# Side-chain swaps in an antibody Fv designed against ribosomal protein S8

The target is 30S ribosomal protein S8 from unclassified Candidatus Micrarchaeota.

Target sequence (residues written without a prefix): MDTLADTMNSLKVAEAKGKSTVRVKVVSKLVKGVLDLLKENNYLNSVETDTAARHPEIVVELAGRITDCGVIKPRYAVKAASIEDYEHRVLPAQGVGLIILSTPKGLMTNVQAKKDNQGGRLLAYVY

Starting Fv (heavy chain H:, light chain L:, each numbered sequentially): VH: EVKLVESGGDLVKPGGSLKLSCAASGFTVGDSFMSWVRQTPDKRLEWVATIRRGGDDTYYPDSVKGRFTISRDNAKNTLYLQIDSLKSEDTAIYFCARRPSASGMDYWGQGTSVTVSS VL: DIVMTQSPATLSVTPGDRVSLSCRASQTDNVTVHWYQQKSHESPRLLIKFGTILQSGIPSRFSGSGSGSDFTLSINSVEPEDVGVYYCQNEDRYHSTFGGGTKLEIK

Structure prediction before any mutation:
């Protein structure tokens, strides 16, 4: 079961349908971290944990700014110098969208990873 | 401590204009979604404007679109509402409100009164 | 346009009562609800976001529930300080609509 893939697909489908919110019912540190990066980069309006139920959920408020998003499979290990090659494969144009990587320093965007000269494993894309 | 203080409400004639101000402290106005909401004499609440954090995108209901303009001055940490072509139905107390993380309206000012009367 | 209908218009109760305030949306899809309290001579105060998330500083006797078109604000044991008007609000991509309010008063 790929919880991140399910989450990214839920965002994609909900954005396409014009929904205002999405509830993510299967939560992990990885999923929360990716969602937080999307919020920080203005692809989402809010990401809030709801602990009222027995099992925590994440309430995601959509911004209407996602055209497409998904996971990158397999999770290729890439050097900082190679990140641009994957940008060209996955993103629609230079400077449009983001790739999210897992690195020894935590989750970061392709923009931050290039700035830090930091390689990592590709996780997801959004544009 | 978050504070929002509205000013600029007045008695005006139909067809007139006003510019309302909302002075904010305890947070940076440019980092938050900000809204104006009015309360009419019958105590109903009506949202009239929102400005997006980090940008200039603005949103209005059809009832005021084209007559109301929300703006902000980040250097003064102040939100504005320009209200033109005033009608009697615009009579209300106007509140500014903060929307942190784009969710709900968690802090409201005390309001400024606008009366439109011939 | 989503219309938010609140009932009852006025609710008279005795301290200690459990009360429920109803908010119904004009549609079942894509409805997001927040709840506010407005005491006399005060500005509205956010109680609950997204139907269920109790805000910091709000007493735990308040709770929210509901889905689809039907939402409820509950007060487990009403206190005299709870007197005021309660509003529900729909949020749809920066467009907000409020219900007409429910006035809570003590007998």
């Amino acid at each position: 079961m790929d919880t991140l893939a399910d989450t990214m697909n839920s965002l994609k489908v909900a954005e396409a349908k014009g929904k205002s919110t999405v509830r993510v019912k299967v939560v992990s540190k990885l999923v929360k971290g990716v969602l937080d990066l999307l919020k920080e980069n203005n692809y989402l309006n809010s990401v809030e944990t709801d602990t009222a139920a027995r099992h925590p959920e994440i309430v995601v408020e959509l911004a209407g700014r996602i055209t497409d998003c998904g996971v990158i499979k397999p999770r290729y290990a890439v050097k900082a110098a190679s990140i641009e090659d994957y940008e060209h494969r996955v993103l629609p144009a230079q400077g449009v969208g983001l790739i999210i990587l897992s690195t020894p320093k935590g989750l970061m965007t392709n923009v931050q990873a290039k700035k830090d000269n930091q390689g990592g494993r590709l996780l997801a894309y959004v544009y | 401590e978050v504070k929002l203080v509205e000013s600029g409400g007045d008695l005006v004639k139909p067809g007139g204009s006003l510019k309302l101000s909302c002075a904010a402290s305890g947070f940076t106005v440019g980092d938050s979604f900000m809204s104006w909401v009015r309360q009419t004499p019958d105590k109903r609440l009506e949202w009239v404007a929102t400005i997006r954090r980090g940008g200039d995108d603005t949103y209005y209901p059809d009832s005021v679109k084209g007559r109301f303009t929300i703006s902000r001055d980040n250097a003064k940490n102040t939100l504005y509402l320009q209200i033109d072509s005033l009608k009697s139905e615009d009579t209300a107390i106007y509140f500014c409100a903060r929307r942190p993380s784009a969710s709900g309206m968690d802090y409201w000012g005390q309001g400024t009164s606008v009366t439109v009367s011939s | 346009d989503i219309v938010m209908t609140q009932s009852p218009a006025t609710l008279s109760v005795t301290p200690g009562d459990r009360v429920s305030l109803s908010c119904r949306a004009s549609q079942t899809d894509n409805v997001t609800v927040h709840w506010y309290q407005q005491k006399s001579h005060e500005s509205p105060r956010l109680l609950i976001k997204f139907g269920t998330i109790l805000q910091s500083g709000i007493p735990s006797r308040f709770s929210g529930s509901g889905s689809g078109s039907d939402f409820t604000l509950s007060i487990n044991s009403v206190e005299p300080e709870d007197v005021g008007v309660y509003y529900c609000q729909n949020e749809d991509r920066y467009h907000s609509t409020f219900g007409g309010g429910t006035k809570l008063e003590i007998k």

All structures, and all gains, losses and ties in binding, are computed rather than measured.

1. The first trial makes the swap L:D92L in CDR-L3, where the aspartate hydrogen-bonds to target S20. The swap is predicted to leave the Fv about as good a binder. Leucine only grazes S20, and L:R93 loses its salt bridge to E15, but L:N30 gains a hydrogen bond to S20, which may compensate. The starting design remains the parent sequence, the best so far.

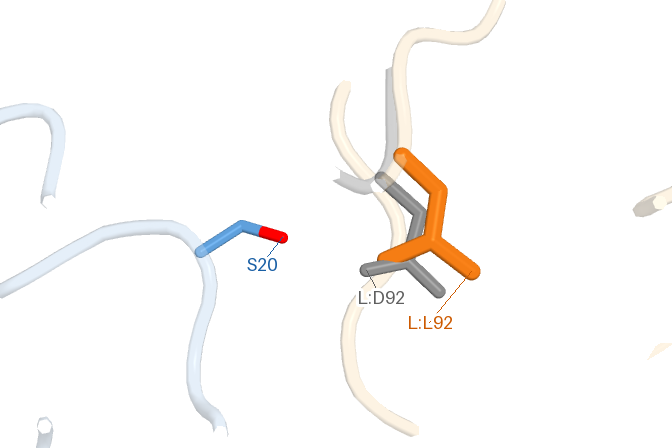
L:D92L beside S20, with the old side chain gray, the new one orange and the target blue. Here and below, any dashes link polar atoms that lie close in one sampled model; a bond that most other predictions lack is treated as absent in the text.

2. In H:F33Y + L:I53L + L:R93V, the outgoing phenylalanine rests against N45 and the isoleucine against D50, while the arginine pairs with E15 and contacts G18, K19 and S20. The variant is predicted to bind far less tightly than the parent sequence. It cannot be placed reliably on the target, and no single swap can be blamed.

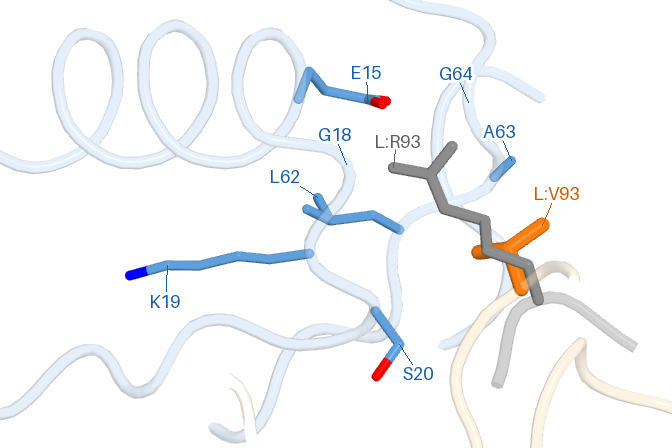
L:R93V with target residues E15, G18 to S20 and L62 to G64.

3. H:G104A adds a methyl group at a CDR-H3 position with no persistent target contact. The prediction is that it renders the Fv more potent at binding. Alanine makes no persistent contact either, so contacts at this position do not explain the gain; it may restrict the loop's flexibility. The swap joins the parent sequence.

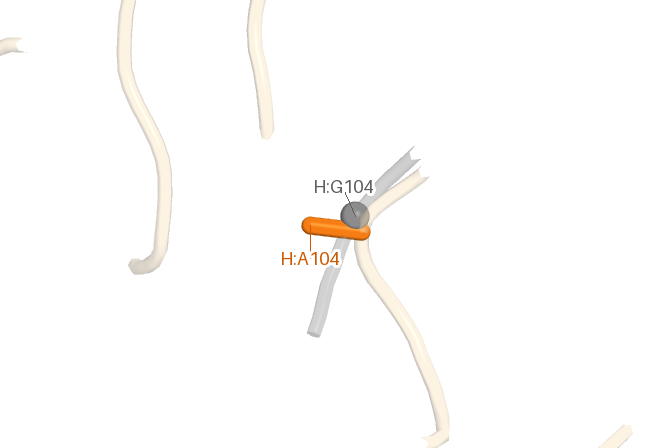
H:G104A, with no target residue near enough to draw.

4. H:F33Y + H:S103R + L:F50L alters three loops. H:F33 touches N45, H:S103 hydrogen-bonds to E61, and L:F50 in CDR-L2 lies across the strand residues T21, E48, V59 and E61. The computed verdict is a severely impaired binder, with no dependable bound arrangement. Crowding by arginine or loss of the light-chain ring could be responsible, but the trial does not separate the swaps.

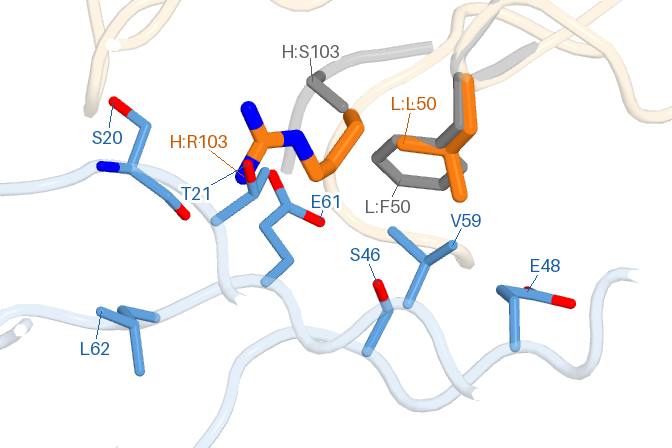
L:F50L and H:S103R laid onto the parent sequence's pose, near T21, S46, E48, V59 and E61.

5. In H:V29I + H:S101G + L:D92P, the CDR-H1 valine has no lasting target contact, the CDR-H3 serine hydrogen-bonds to E61, and the aspartate to S20. As modeled, the combination appears to enhance binding. Isoleucine likewise lacks a lasting contact, glycine and proline only brush the target, and L:R93 loses its links to E15 and K19. These contacts do not explain the gain, which may come from loop shape. All three swaps enter the parent sequence.

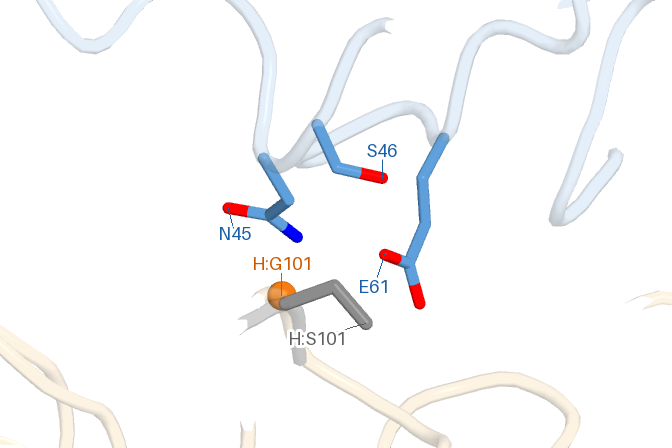
H:S101G beside N45, S46 and E61.

6. H:G101A + L:N30D + L:T32N changes the glycine that skims N45, S46 and E61, along with two CDR-L1 residues. L:N30 hydrogen-bonds to G18 and S20, and L:T32 leans on T21. The swaps leave a weaker predicted binder. Alanine adds no contact, and L:N32 gains a hydrogen bond to T21, but L:D30 loses the bond to the G18 backbone. Aspartate lacks asparagine's amide donor, which may contribute.

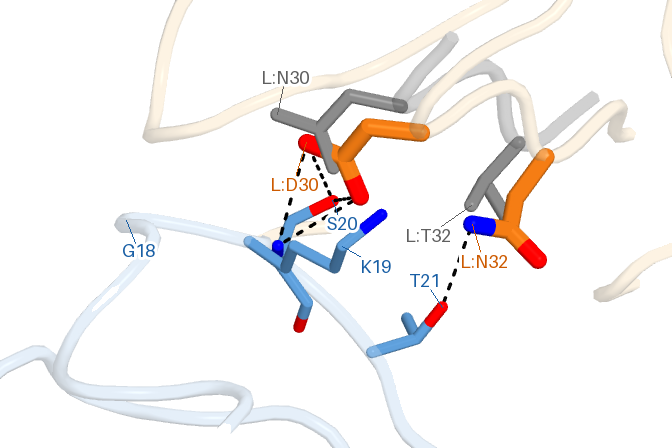
L:N30D and L:T32N along target residues G18 to T21.

7. H:F33T replaces the CDR-H1 ring that rests on N45. This variant is expected to bind less tightly than the parent sequence. Threonine keeps no steady hold on the target, L:Y94 loses its bond to the A63 backbone, and L:E91 comes near the like-charged E61. L:R93 regains E15 and K19, but that apparently cannot replace the ring's packing.

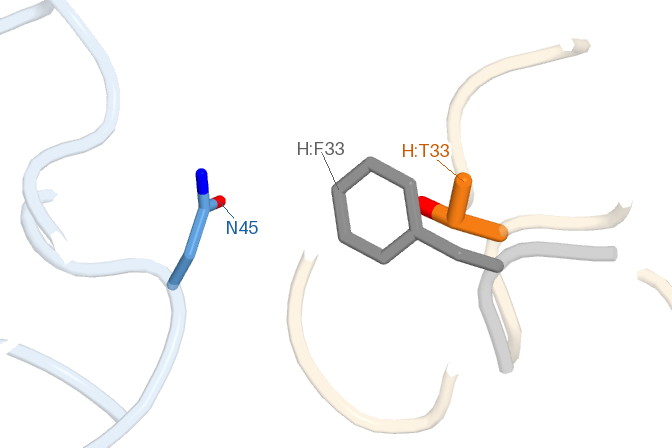
H:F33T beside N45.

8. L:T32N is now tried alone, at the threonine touching T21. It is predicted to render the Fv about equally potent at binding, and is not carried forward. Asparagine keeps the packing and adds hydrogen bonds to S20 and T21, which may only repay the cost of shedding water. The loss in trial 6 therefore probably involves one or both of the other swaps.

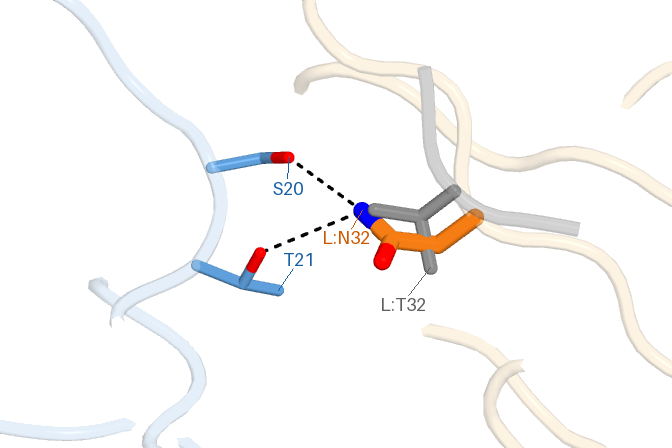
L:T32N beside S20 and T21.

9. L:E91L replaces a CDR-L3 glutamate in marginal contact with S20. The predicted verdict is an impaired binder. Leucine finds no stable target contact, while L:R93 recovers its links to E15 and K19. The contacts do not explain the loss; glutamate may help support the binder's own loops.

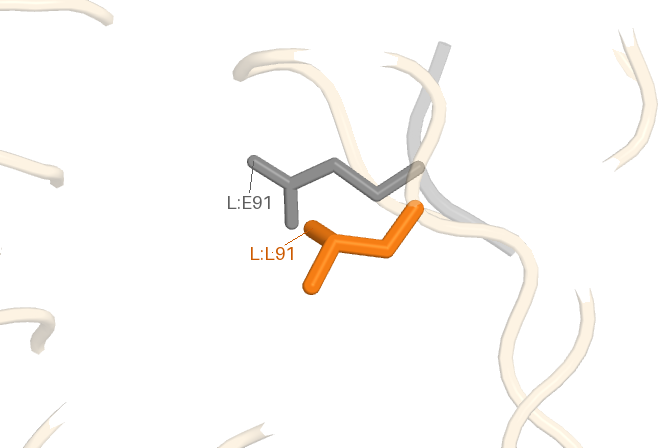
L:E91L, with no target residue near enough to draw.

10. L:F50W enlarges the ring covering T21, E48, V59 and E61, at a position whose backbone hydrogen-bonds to R23. In the model, it appears to impair binding. Tryptophan keeps most of these contacts but loses E48, and H:S103 gives up a hydrogen bond to E61, although L:R93 again pairs with E15. The larger ring seems to fit this strand surface less well.

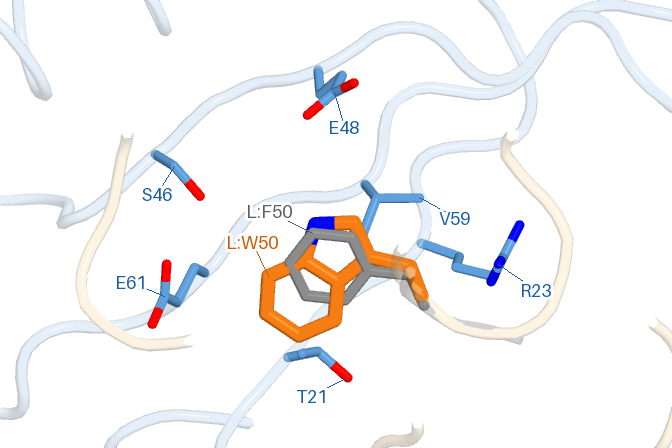
L:F50W among T21, R23, S46, E48, V59 and E61.

11. L:R93T shortens a CDR-L3 arginine that, in the current parent sequence, only grazes G18 and S20. The swap leaves a much weaker predicted binder. Threonine holds no contact, H:F33 leaves N45, and L:N30 loses a bond to S20, while H:R52 and H:R53 find new partners around N42. Changes in both chains suggest that the whole Fv shifts, so the arginine may matter more than its direct contacts imply.

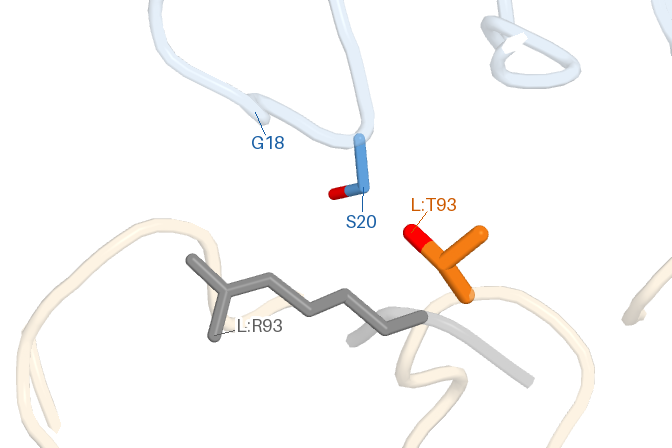
L:R93T beside G18 and S20.

12. H:F33G + H:D57K + H:S103H replaces the ring on N45, the CDR-H2 aspartate paired with R65, and the serine bonded to E61. The variant is computed to bind far less tightly than the parent sequence, and no credible complex emerges. Lysine could repel R65, glycine offers no side chain for packing, and histidine may crowd E61, but their separate costs are unknown.

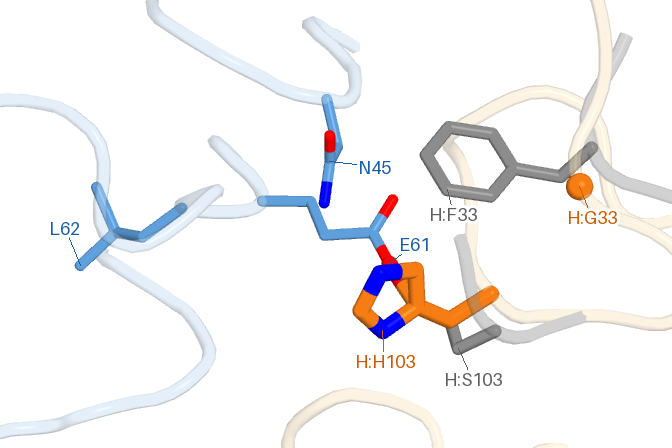
H:S103H and H:F33G with N45, E61 and L62.

13. L:T52I replaces the CDR-L2 threonine that hydrogen-bonds to D50. It is expected to render the Fv far less potent at binding. The complex is too uncertain for new contacts to be read. Isoleucine keeps threonine's branching but trades its hydroxyl for hydrocarbon bulk, probably a poor neighbor for a carboxylate.

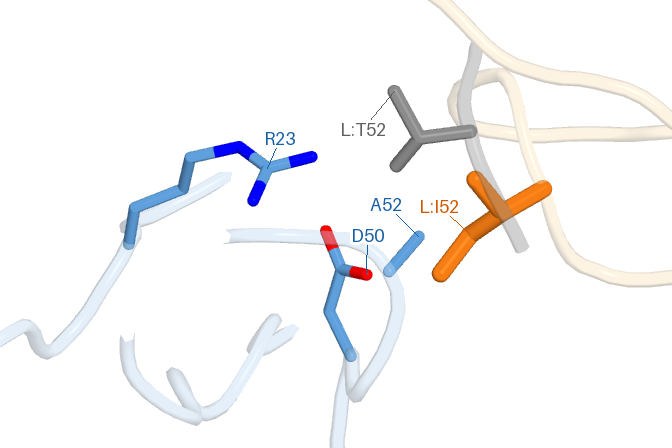
L:T52I near R23, D50 and A52.

14. L:F50N puts a small amide in place of the ring spanning T21, E48, V59 and E61. The computed verdict is a greatly impaired binder, with no trustworthy placement on the target. Asparagine presumably cannot cover the same surface. Together with the tryptophan result, this suggests that the site favors a ring of phenylalanine's size.

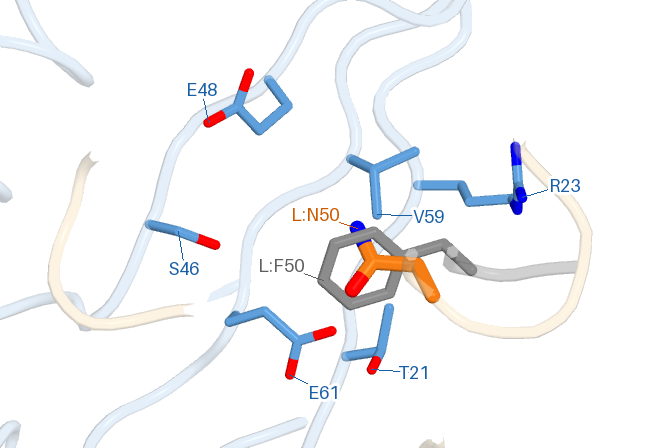
L:F50N among T21, R23, S46, E48, V59 and E61.

15. L:Y94S shortens the CDR-L3 tyrosine that hydrogen-bonds to N45 and the A63 backbone. The modeled swap appears to impair binding. Serine makes no lasting contact, though H:R53 gains a bond to N42. Both side chains carry a hydroxyl, so the ring is probably needed to hold it within reach of the target.

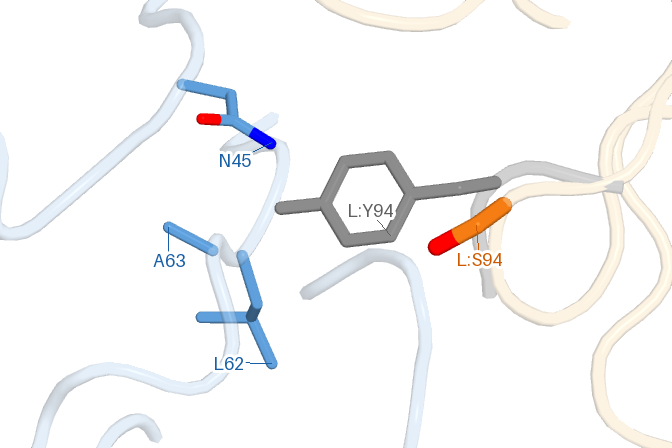
L:Y94S near N45, L62 and A63.

16. H:F33Y, now alone, adds a hydroxyl to the ring against N45. It leaves a roughly equal predicted binder, and the parent sequence stands. Tyrosine preserves the packing and adds hydrogen bonds to N45 and R65. Set beside threonine in trial 7, this suggests that the ring is what counts. The swap by itself does not account for the losses in trials 2 and 4.

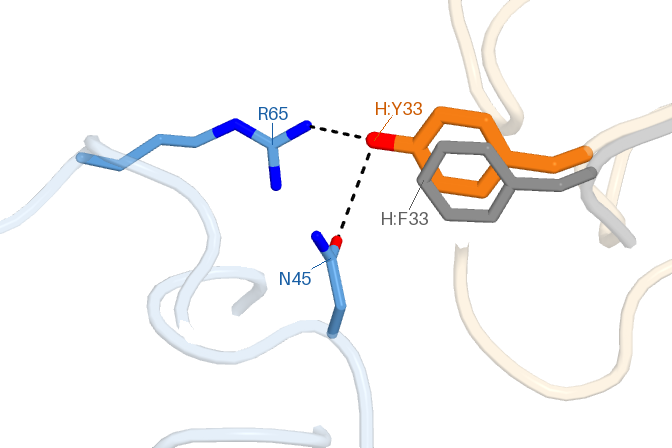
H:F33Y beside N45 and R65.

17. In H:R52H + L:T52P + L:I53K, the CDR-H2 arginine hydrogen-bonds to N45 and lies against the like-charged R65, while both light-chain residues contact D50. The variant is predicted to bind far less tightly than the parent sequence, and its position on the target is unresolved. Losing the threonine hydroxyl echoes trial 13, and proline may distort CDR-L2, but any of the swaps could contribute.

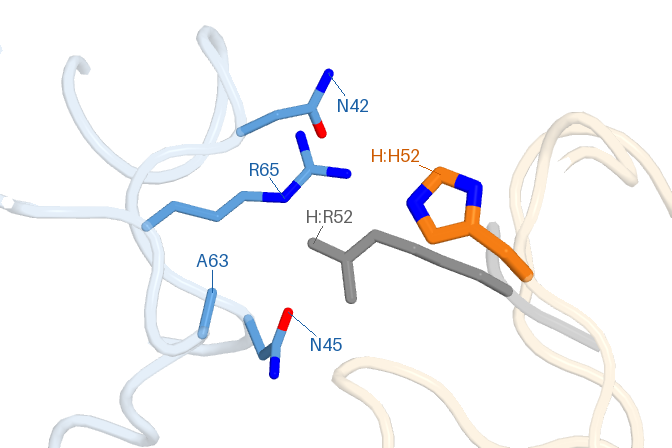
H:R52H laid onto the parent sequence's pose, near N42, N45, A63 and R65.

The best design carries H:V29I + H:S101G + H:G104A + L:D92P, from trials 3 and 5. It is predicted to bind better than the starting Fv, with moderate confidence in the modeled interface.

Final sequence: VH: EVKLVESGGDLVKPGGSLKLSCAASGFTIGDSFMSWVRQTPDKRLEWVATIRRGGDDTYYPDSVKGRFTISRDNAKNTLYLQIDSLKSEDTAIYFCARRPGASAMDYWGQGTSVTVSS VL: DIVMTQSPATLSVTPGDRVSLSCRASQTDNVTVHWYQQKSHESPRLLIKFGTILQSGIPSRFSGSGSGSDFTLSINSVEPEDVGVYYCQNEPRYHSTFGGGTKLEIK

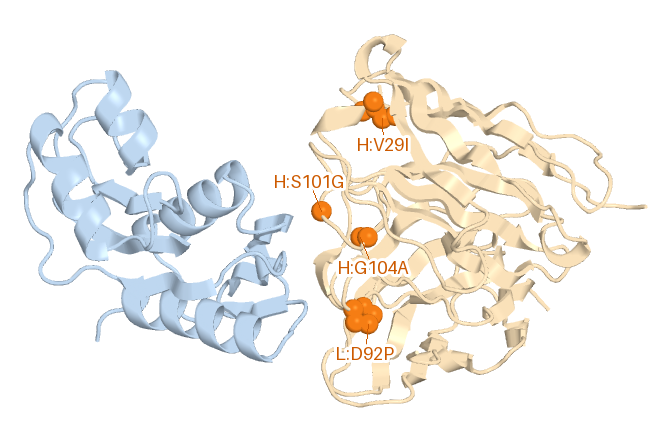
The final complex, with the target pale blue, the binder pale orange and the changed side chains as orange spheres.

On this target's strands, the predictions favor phenylalanine at L:50 over T21, E48, V59 and E61, and a small hydroxyl side chain at L:52 facing D50. Around N45, they favor phenylalanine or tyrosine at H:33 and the long reach of L:Y94. The modeled interface also uses hydrogen bonds from H:R52 and H:R53 to N45, H:S103 to E61, and L:N30 to G18 and S20. Salt bridges join H:D57 to R65, L:D29 to K19, and L:K49 to E48. None of these further positions is tested singly.

The predicted gains come from loop swaps whose new residues make little direct contact, yet the predictions also favor keeping L:E91 and L:R93, which scarcely meet the target. They disfavor resizing the L:F50 ring, removing the rings at H:33 or L:94, and placing hydrocarbon bulk at L:52. Extra hydrogen bonds from L:32 or H:33 bring no clear predicted benefit.